# Side-chain swaps in a nanobody against acyl carrier protein TtuC

The target was the acyl carrier protein TtuC from Teredinibacter turnerae.

Target sequence: MTTVETLEPTITAEDVQQWLAEYIADVLEISESAIDFDTPFHQFGLDSSAVVGLVADLSEWSGVAIGIKSIRKNNSIHALSQFIAAK

Starting nanobody, numbered sequentially along the chain: QVQLVESGGGSVQAGGSLRLSCVASGDTDSINIVGWFRQAPGKEREGVAALNRARGKTYYADSVKGRFTVSLDNAKNTVYLQMNSLKPEDTALYYCAARVLIRSSGGEVTFEDYWGQGTQVTVSA

Co-folded model of the target and the binder:
């Protein structure tokens, strides 16, 4: 099936990791250097509305449909970025 | 829901220019990617140019780079395709298309694609 996104380059795990680090650092108002890629998301102090926003914004940016269940199964920047890049 | 209506197609001689317009209506704030596709007789539909609003970037097929420009007028909800230095091989039915992000109350996200009816571009030698 032809889809609208066919002209876009494939994103890498490194692209996703950088995006997530910048996003979370901005939401929490901390330095990107404080973001650990293996820390589970619930340990960062993101509340549930922030997680919903993160999921929607990440889906929009990446072009990969990400649900709440996916972020729970892939619960760190490292795990989630690998999941998205494998798409 | 999003509706897309193309206009601006026509016949021109090789080397000429045309500007296609695509007016979007409905839930236009949810449009993630908008762009142009084309299909020539006997060929598969191919992407021509797209604008990804989330990434703030434009993309072009190699065959049209440097000749075609996609742009968006947010105030008019209109996507344009400026086509310069047209060649006979650019002859096709041109479609406006949009990928819309759909959010459910349960936090699920999906994408849906919407297509216009197409506008014919014919380039004679």
């Amino acid at each position: 099936m032809t889809t609208v996104e066919t002209l876009e380059p494939t994103i890498t795990a490194e692209d996703v990791q950088q995006w997530l680090a910048e996003y979370i650092a901005d939401v929490l108002e901390i330095s990107e250097s404080a973001i650990d890629f293996d820390t589970p998301f619930h340990q960062f102090g993101l509340d549930s509305s922030a997680v919903v926003g993160l999921v929607a914004d990440l889906s929009e940016w990446s072009g990969v449909a990400i649900g709440i269940k996916s972020i729970r199964k892939n619960n760190s920047i490292h795990a989630l970025s690998q999941f998205i890049a494998a798409k | 829901q999003v509706q897309l209506v193309e206009s601006g197609g026509g016949s021109v001689q090789a080397g000429g220019s045309l500007r296609l317009s695509c007016v979007a209506s409905g839930d236009t704030d949810s449009i993630n990617i908008v762009g142009w596709f084309r299909q020539a007789p006997g060929k598969e539909r191919e992407g021509v140019a797209a604008l990804n609003r989330a990434r703030g970037k434009t993309y072009y097929a190699d065959s049209v780079k440097g000749r075609f420009t996609v742009s968006l007028d947010n105030a008019k909800n209109t996507v344009y395709l400026q086509m310069n230095s047209l060649k006979p091989e650019d002859t096709a039915l041109y479609y406006c298309a949009a990928r819309v992000l759909i959010r459910s109350s349960g936090g699920e996200v999906t994408f849906e694609d919407y297509w216009g009816q197409g506008t014919q571009v014919t380039v004679s030698a």

All structures here were computed, so read every binding effect as a prediction rather than a measurement.

## Design 1: p.Ile33Leu/p.Arg99Ser

The binder's Ile33 (CDR1) and Arg99 (CDR3) both rested against target Val4, and Arg99 formed a salt bridge with target Glu5. This variant was predicted to be a much weaker binder than the starting design. It had no reliable docked position. Serine lacks arginine's charge and reach, a plausible cause, though the leucine may have contributed.

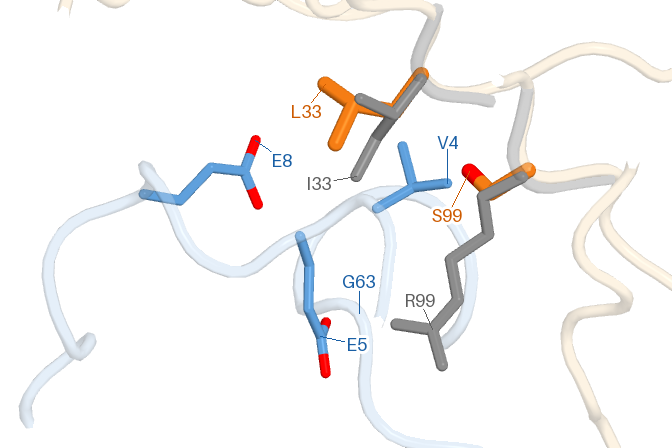
p.Ile33Leu/p.Arg99Ser overlaid on the earlier pose near target Val4 and Glu5, with old side chains gray, new ones orange and target residues blue. The close-ups each come from a single predicted structure, whose polar contacts are dashed; the discussion ignores those that don't recur across predictions.

## Design 2: p.Arg99Leu/p.Glu108Asp

In CDR3, leucine replaced the arginine paired with target Glu5, and Glu108, which grazed target Gly67, was shortened. In the model, the swaps appeared to leave the nanobody far worse at binding. Its placement was uncertain, but a hydrocarbon side chain probably could not replace a charge pair.

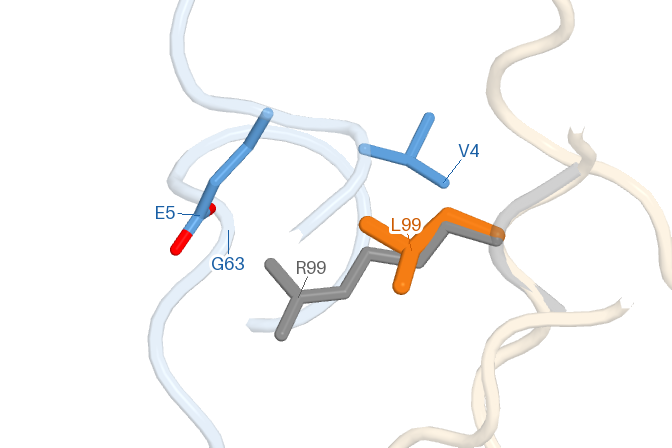
p.Arg99Leu overlaid on the earlier pose, with target Val4, Glu5 and Gly63.

## Design 3: p.Arg55Tyr/p.Phe111Ile

Arg55 in CDR2 bridged to target Glu8 and hydrogen-bonded to the target backbone at Trp61 and Ser62. Phe111 in CDR3 covered target Gly63, Val64 and Ala65. Predicted binding strength shrank sharply, and no convincing complex emerged. Tyrosine may have missed arginine's polar partners, while branched isoleucine lacks phenylalanine's flat face.

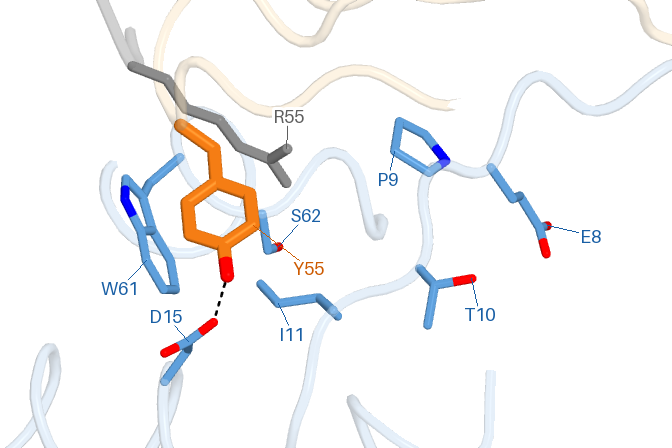
p.Arg55Tyr with target Glu8, Trp61 and Ser62.

## Design 4: p.Tyr59Phe/p.Arg99Ser

Tyr59 in CDR2, lying against target Leu7, Glu8 and Pro9, lost its hydroxyl, while binder Arg99 again became serine. The variant was a far weaker binder in the prediction, with no dependable pose. Losing the charge opposite target Glu5 could explain this, so the hydroxyl's value stayed unknown.

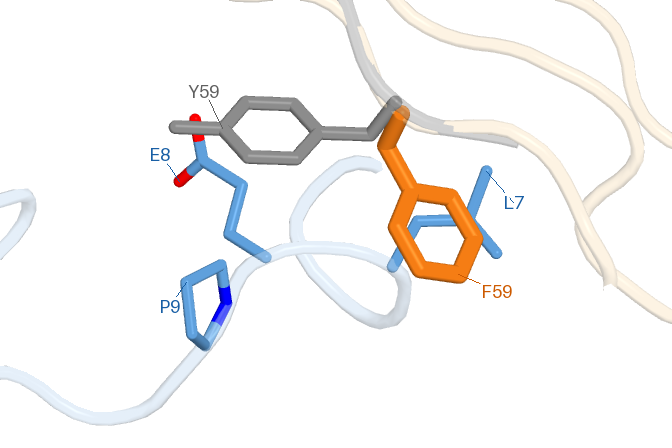
p.Tyr59Phe overlaid on the earlier pose, with target Leu7, Glu8 and Pro9.

## Design 5: p.Arg103Ile/p.Gly107Ala

Both swaps sat in CDR3, where Arg103 leaned on target Ala56 and Gly107 skimmed target Val55, Gly67 and Ile68. In the model, they appeared to leave the nanobody better at binding, and this became the current lead.

Ala107 nestled against target Ile68 and made a backbone-to-backbone hydrogen bond with it. Binder Glu108 also gained a bond to that backbone, plus contact with target Lys69. Ile103 only brushed target Val52, Val55 and Ala56. Alanine may have steadied the loop, and isoleucine may have suited the nonpolar patch, but neither was tested alone.

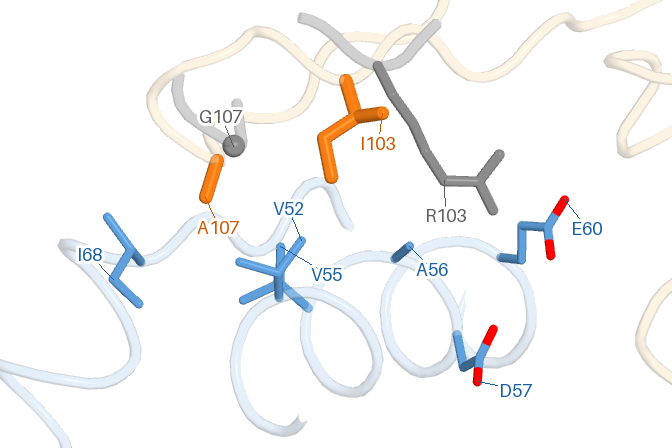
p.Arg103Ile/p.Gly107Ala with target Val52, Val55, Ala56 and Ile68.

## Design 6: p.Asn52Met/p.Arg99Lys

Asn52 in CDR2 hydrogen-bonded to target Glu8, while binder Arg99 engaged target Val4 and Glu5. For this variant, computed binding strength fell below the current lead's.

Met52 settled against target Pro9 and Ser62, and Lys99 paired with target Glu8 instead of Glu5. Binder Arg55 lost its links to target Glu8 and Ser62, and Tyr59 lost touch with that glutamate. New packing elsewhere apparently did not offset the rearranged polar network.

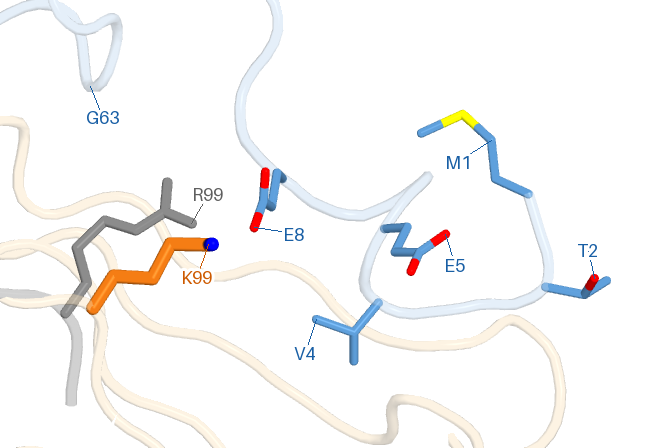
p.Arg99Lys with target Val4, Glu5 and Glu8.

## Design 7: p.Asp29Ser/p.Arg55Ile/p.Ala107Gly

Asp29 in CDR1 had no lasting target contact. Binder Arg55 reached target Glu8, Ile11, Trp61 and Ser62, and Ala107 held target Ile68. The variant was predicted to be a much weaker binder than the current lead and could not be placed reliably. Isoleucine cannot make arginine's hydrogen bonds, and restoring glycine may have loosened CDR3.

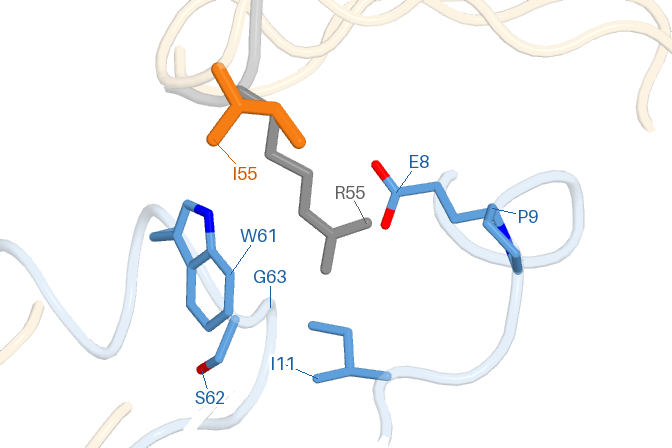
p.Arg55Ile overlaid on the earlier pose, with target Glu8, Ile11, Trp61 and Ser62.

## Design 8: p.Tyr59Met/p.Arg99Tyr/p.Leu101Arg

Binder Tyr59 covered target Leu7 through Pro9, Arg99 paired with target Glu5, and Leu101 in CDR3 touched target Ser59 and Glu60. Together the swaps appeared to leave modelled binding far worse. No clear pose resulted, and a new positive charge at 101 evidently did not rescue a design lacking one at 99.

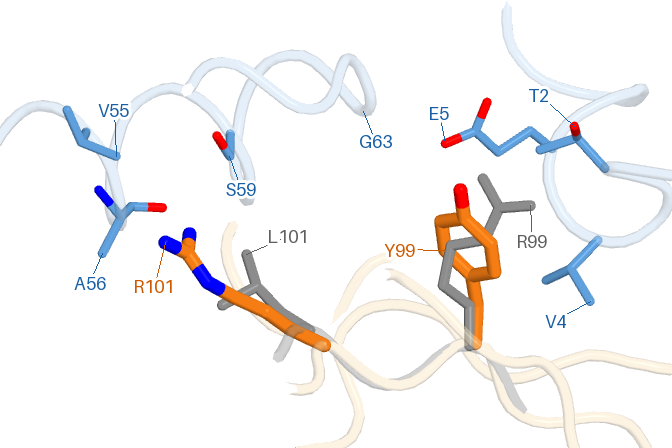
p.Arg99Tyr/p.Leu101Arg overlaid on the earlier pose, with target Val4, Glu5 and Ser59.

## Design 9: p.Arg99His/p.Ile103Tyr

Rings replaced binder Arg99, opposite target Glu5, and Ile103, in light contact with target Val52, Val55 and Ala56. Expected binding strength dropped steeply, leaving the docking unresolved. Histidine is shorter and mostly neutral, so it probably served the glutamate poorly. Tyrosine's bulk may also have cost something.

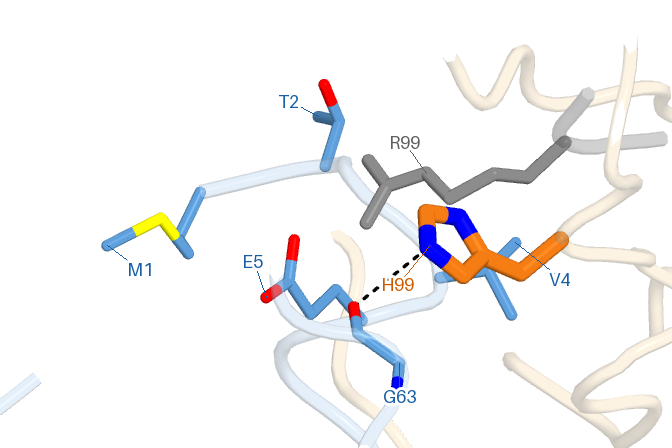
p.Arg99His with target Val4, Glu5 and Gly63.

## Design 10: p.Tyr59Arg/p.Gly106Ile

Binder Tyr59 lay along target Leu7 through Pro9, and Gly106 in CDR3 just reached target Ile68. This variant was a far weaker predicted binder than the current lead. Without a trustworthy complex, the lost ring and a crowded CDR3 loop were both possible explanations.

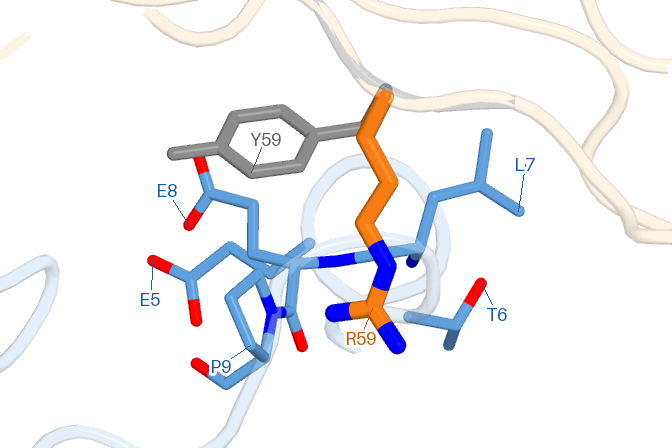
p.Tyr59Arg overlaid on the earlier pose, with target Leu7, Glu8 and Pro9.

## Design 11: p.Ala98Leu/p.Arg99Lys/p.Asp113Tyr

These CDR3 residues all met target Val4, Ala98 only faintly, and Arg99 also bridged to target Glu5. In the model, the swaps appeared to leave binding about the same, and they were not kept.

Lys99 retained the salt bridge and hydrogen-bonded to the backbone of target Gly63. Tyr113 bonded to target Glu5, while Leu98 made no consistent contact. The new bonds may have balanced the lost packing on target Val4.

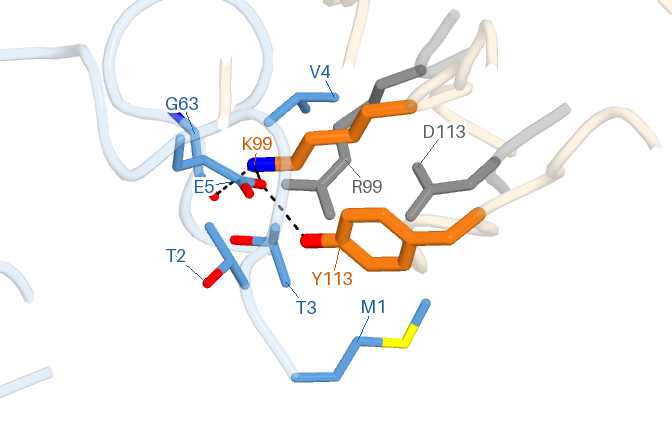
p.Arg99Lys/p.Asp113Tyr with target Val4, Glu5 and Gly63.

## Design 12: p.Arg55Asn/p.Leu101Ile/p.Ile103Leu

Binder Arg55 spanned target Glu8, Ile11, Trp61 and Ser62, while Leu101 and Ile103 faced the target helix around Ala56 to Glu60. Predicted binding strength shrank greatly, with no settled pose. Asparagine's short, neutral side chain was the likeliest cause, although altered branching in CDR3 could also have mattered.

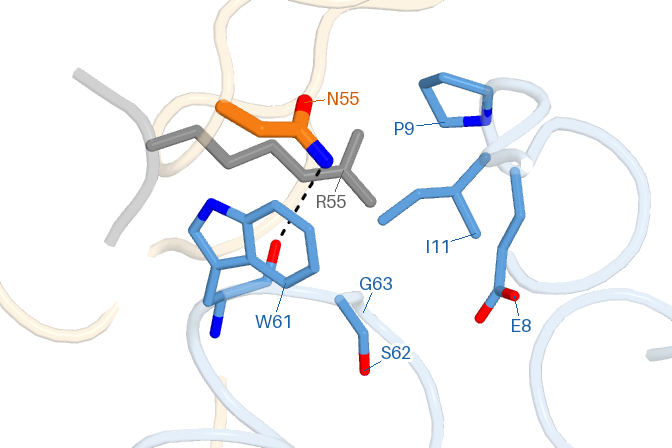
p.Arg55Asn with target Glu8, Ile11, Trp61 and Ser62.

## Design 13: p.Asn32Val/p.Glu108Leu

Both old residues hydrogen-bonded to the target's backbone, Asn32 (CDR1) at Glu60 and Glu108 (CDR3) at Ile68 and Lys69. The variant was computed to be a much weaker binder than the current lead. It found no credible docking, perhaps because nonpolar side chains cannot satisfy exposed backbone groups.

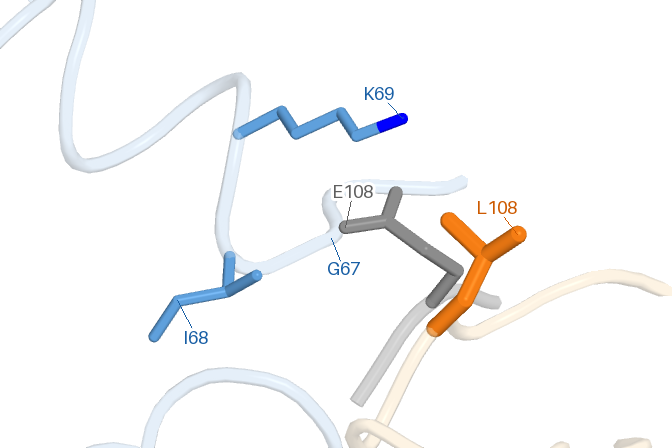
p.Glu108Leu overlaid on the earlier pose, with target Gly67, Ile68 and Lys69.

## Design 14: p.Arg99Gln/p.Phe111Leu

Binder Arg99 paired with target Glu5, and Phe111 covered target Ser59 and Gly63 through Ala65. In the model, the swaps appeared to leave binding far worse and the pose uncertain. Glutamine is polar but uncharged, and leucine offers less surface than a ring, so either could have been responsible.

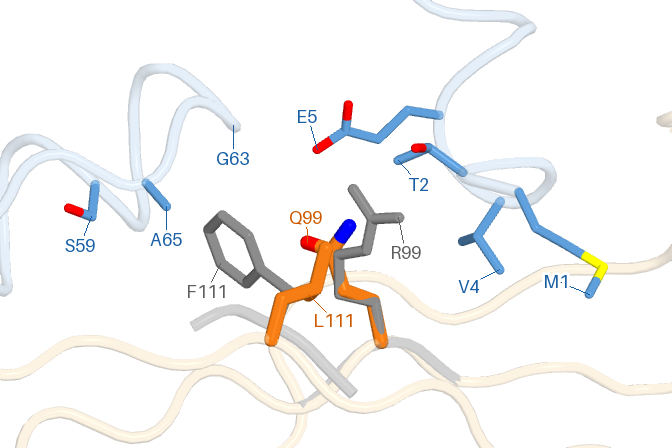
p.Arg99Gln/p.Phe111Leu overlaid on the earlier pose, with target Glu5, Ser59, Gly63 and Ala65.

## Design 15: p.Tyr59His/p.Phe111Leu

Two binder aromatics became smaller: Tyr59 over target Leu7 through Pro9, and Phe111 over the target loop around Val64. Computed binding strength fell heavily. No firm placement emerged, but thinner packing on one or both patches was a reasonable guess.

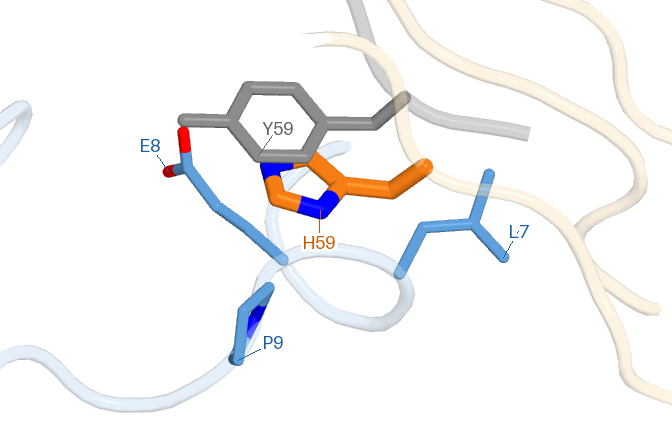
p.Tyr59His with target Leu7, Glu8 and Pro9.

## Design 16: p.Gly56Asp/p.Arg99Lys/p.Leu101Met

Gly56 in CDR2 had no stable contact. Binder Arg99 met target Val4 and Glu5, and Leu101 met target Ser59 and Glu60. The variant was predicted to be a stronger binder and became the current lead, adding these swaps to those of design 5.

Lys99 kept target Val4 and the Glu5 salt bridge while bonding to the backbone of target Gly63. Met101 kept leucine's partners, Asp56 stayed out of steady contact, and Ala107 picked up target Val52. Flexible methionine may have eased the fit. Lysine had also appeared in designs 6 and 11, so it could not take the credit alone.

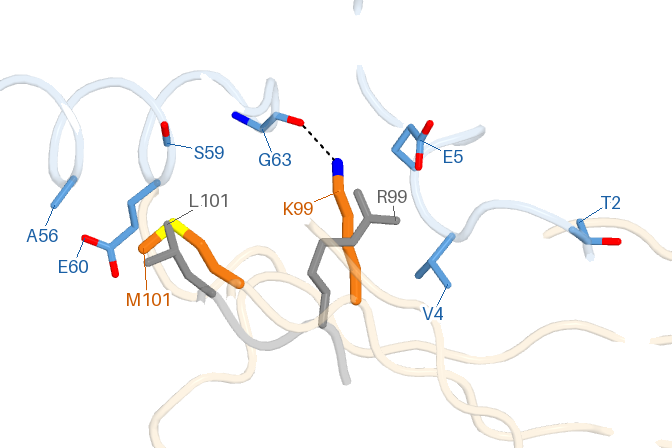
p.Arg99Lys/p.Leu101Met with target Val4, Glu5, Ser59, Glu60 and Gly63.

## Design 17: p.Arg55Leu/p.Asp113Asn

Binder Arg55 engaged target Glu8, Ile11 and Trp61, and Asp113 sat against target Met1 and Val4. In the model, the swaps appeared to leave the nanobody worse at binding.

Leu55 merely grazed target Trp61, Asn113 had no persistent contact, and Lys99 came off target Val4. The grip probably loosened at both sites.

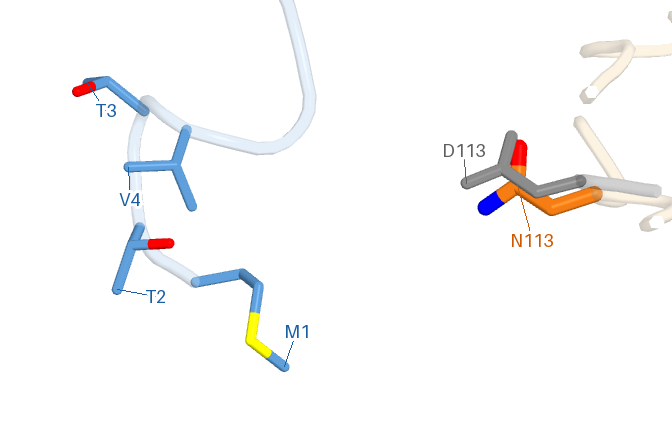
p.Asp113Asn with target Met1, Thr2, Thr3 and Val4.

## Design 18: p.Ala97Thr/p.Gly106Pro/p.Phe111Leu

In CDR3, Ala97 and Gly106 lightly touched target Val4 and Ile68 respectively, while Phe111 covered target Gly63 through Ala65. Predicted binding strength plunged, with no reliable complex. Losing the ring was again a suspect, though proline could also have distorted the loop.

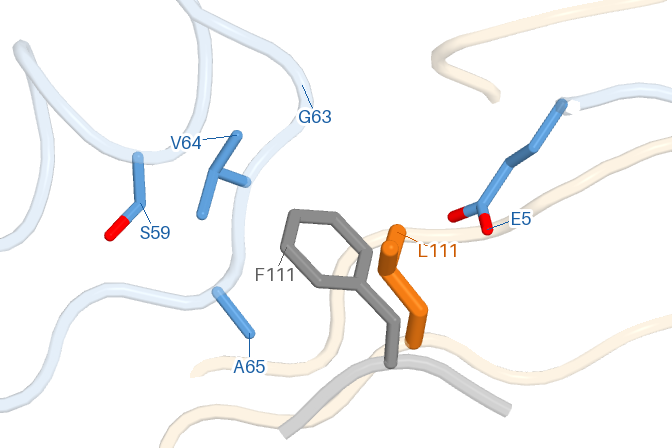
p.Phe111Leu with target Gly63, Val64 and Ala65.

## Design 19: p.Ile33Thr/p.Asn52Met

Binder Ile33 rested on target Val4, and Asn52 hydrogen-bonded to target Glu8. The variant was predicted to be a stronger binder than the current lead, and both swaps were kept.

Thr33 still touched target Val4 and now bonded to Glu8, while Met52 lay against target Glu8 and Ser62. Binder Phe37 and Ala50 gained contact with target Leu7, and Ala54 with target Trp61. Target Glu8 lost its Arg55 salt bridge and Tyr59 contact, as in design 6. Here, however, threonine replaced asparagine's hydrogen bond, which may have made methionine affordable, although the backgrounds also differed.

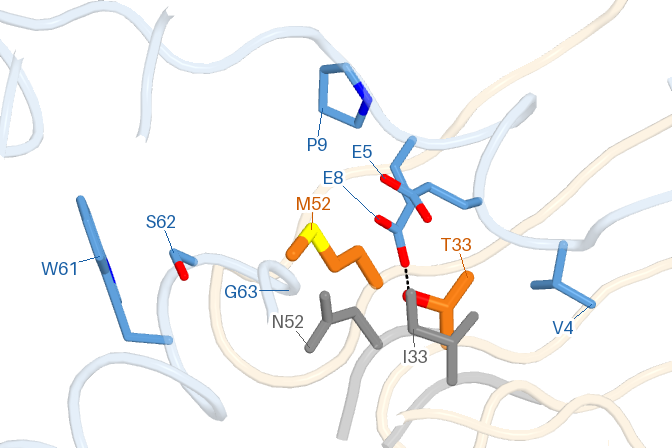
p.Ile33Thr/p.Asn52Met with target Val4, Glu8 and Ser62.

## What the predictions favored

Design 19 was the best overall, with far better predicted binding than the start. It carried p.Ile33Thr/p.Asn52Met/p.Gly56Asp/p.Arg99Lys/p.Leu101Met/p.Arg103Ile/p.Gly107Ala.

Final sequence: QVQLVESGGGSVQAGGSLRLSCVASGDTDSINTVGWFRQAPGKEREGVAALMRARDKTYYADSVKGRFTVSLDNAKNTVYLQMNSLKPEDTALYYCAAKVMIISSGAEVTFEDYWGQGTQVTVSA

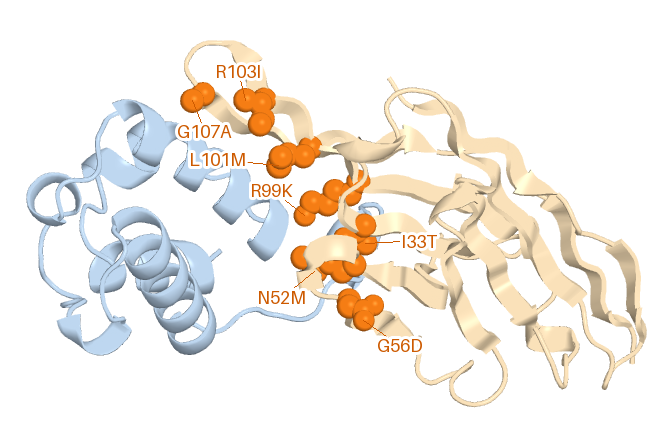
The final complex, with the target pale blue, the binder pale orange and side chains that differ from the start as orange spheres.

Against the target's acidic N-terminal stretch, the predictions favored a long, positive side chain at binder position 99, whose lysine finally paired with target Glu8. They also favored a hydrogen-bond donor for that glutamate at binder position 33 or 52, with binder Phe37, Tyr59 and Asp113 packed around target Val4 and Leu7.

Across target Val52 through Ile68, they favored nonpolar binder residues: Met101, Ile103, a small Ala107 and an aromatic Phe111. Binder Asn32 supplied a hydrogen bond to the target backbone, and the long Arg55 stayed against target Ile11 and Trp61 even without its salt bridge.

They disfavored designs that neutralized binder position 99, replaced Arg55, Tyr59, Gly106 or Phe111, or made positions 32 and 108 nonpolar together. Every swap came with others, so the repeated patterns at 55, 59, 99 and 111 were the best-supported warnings.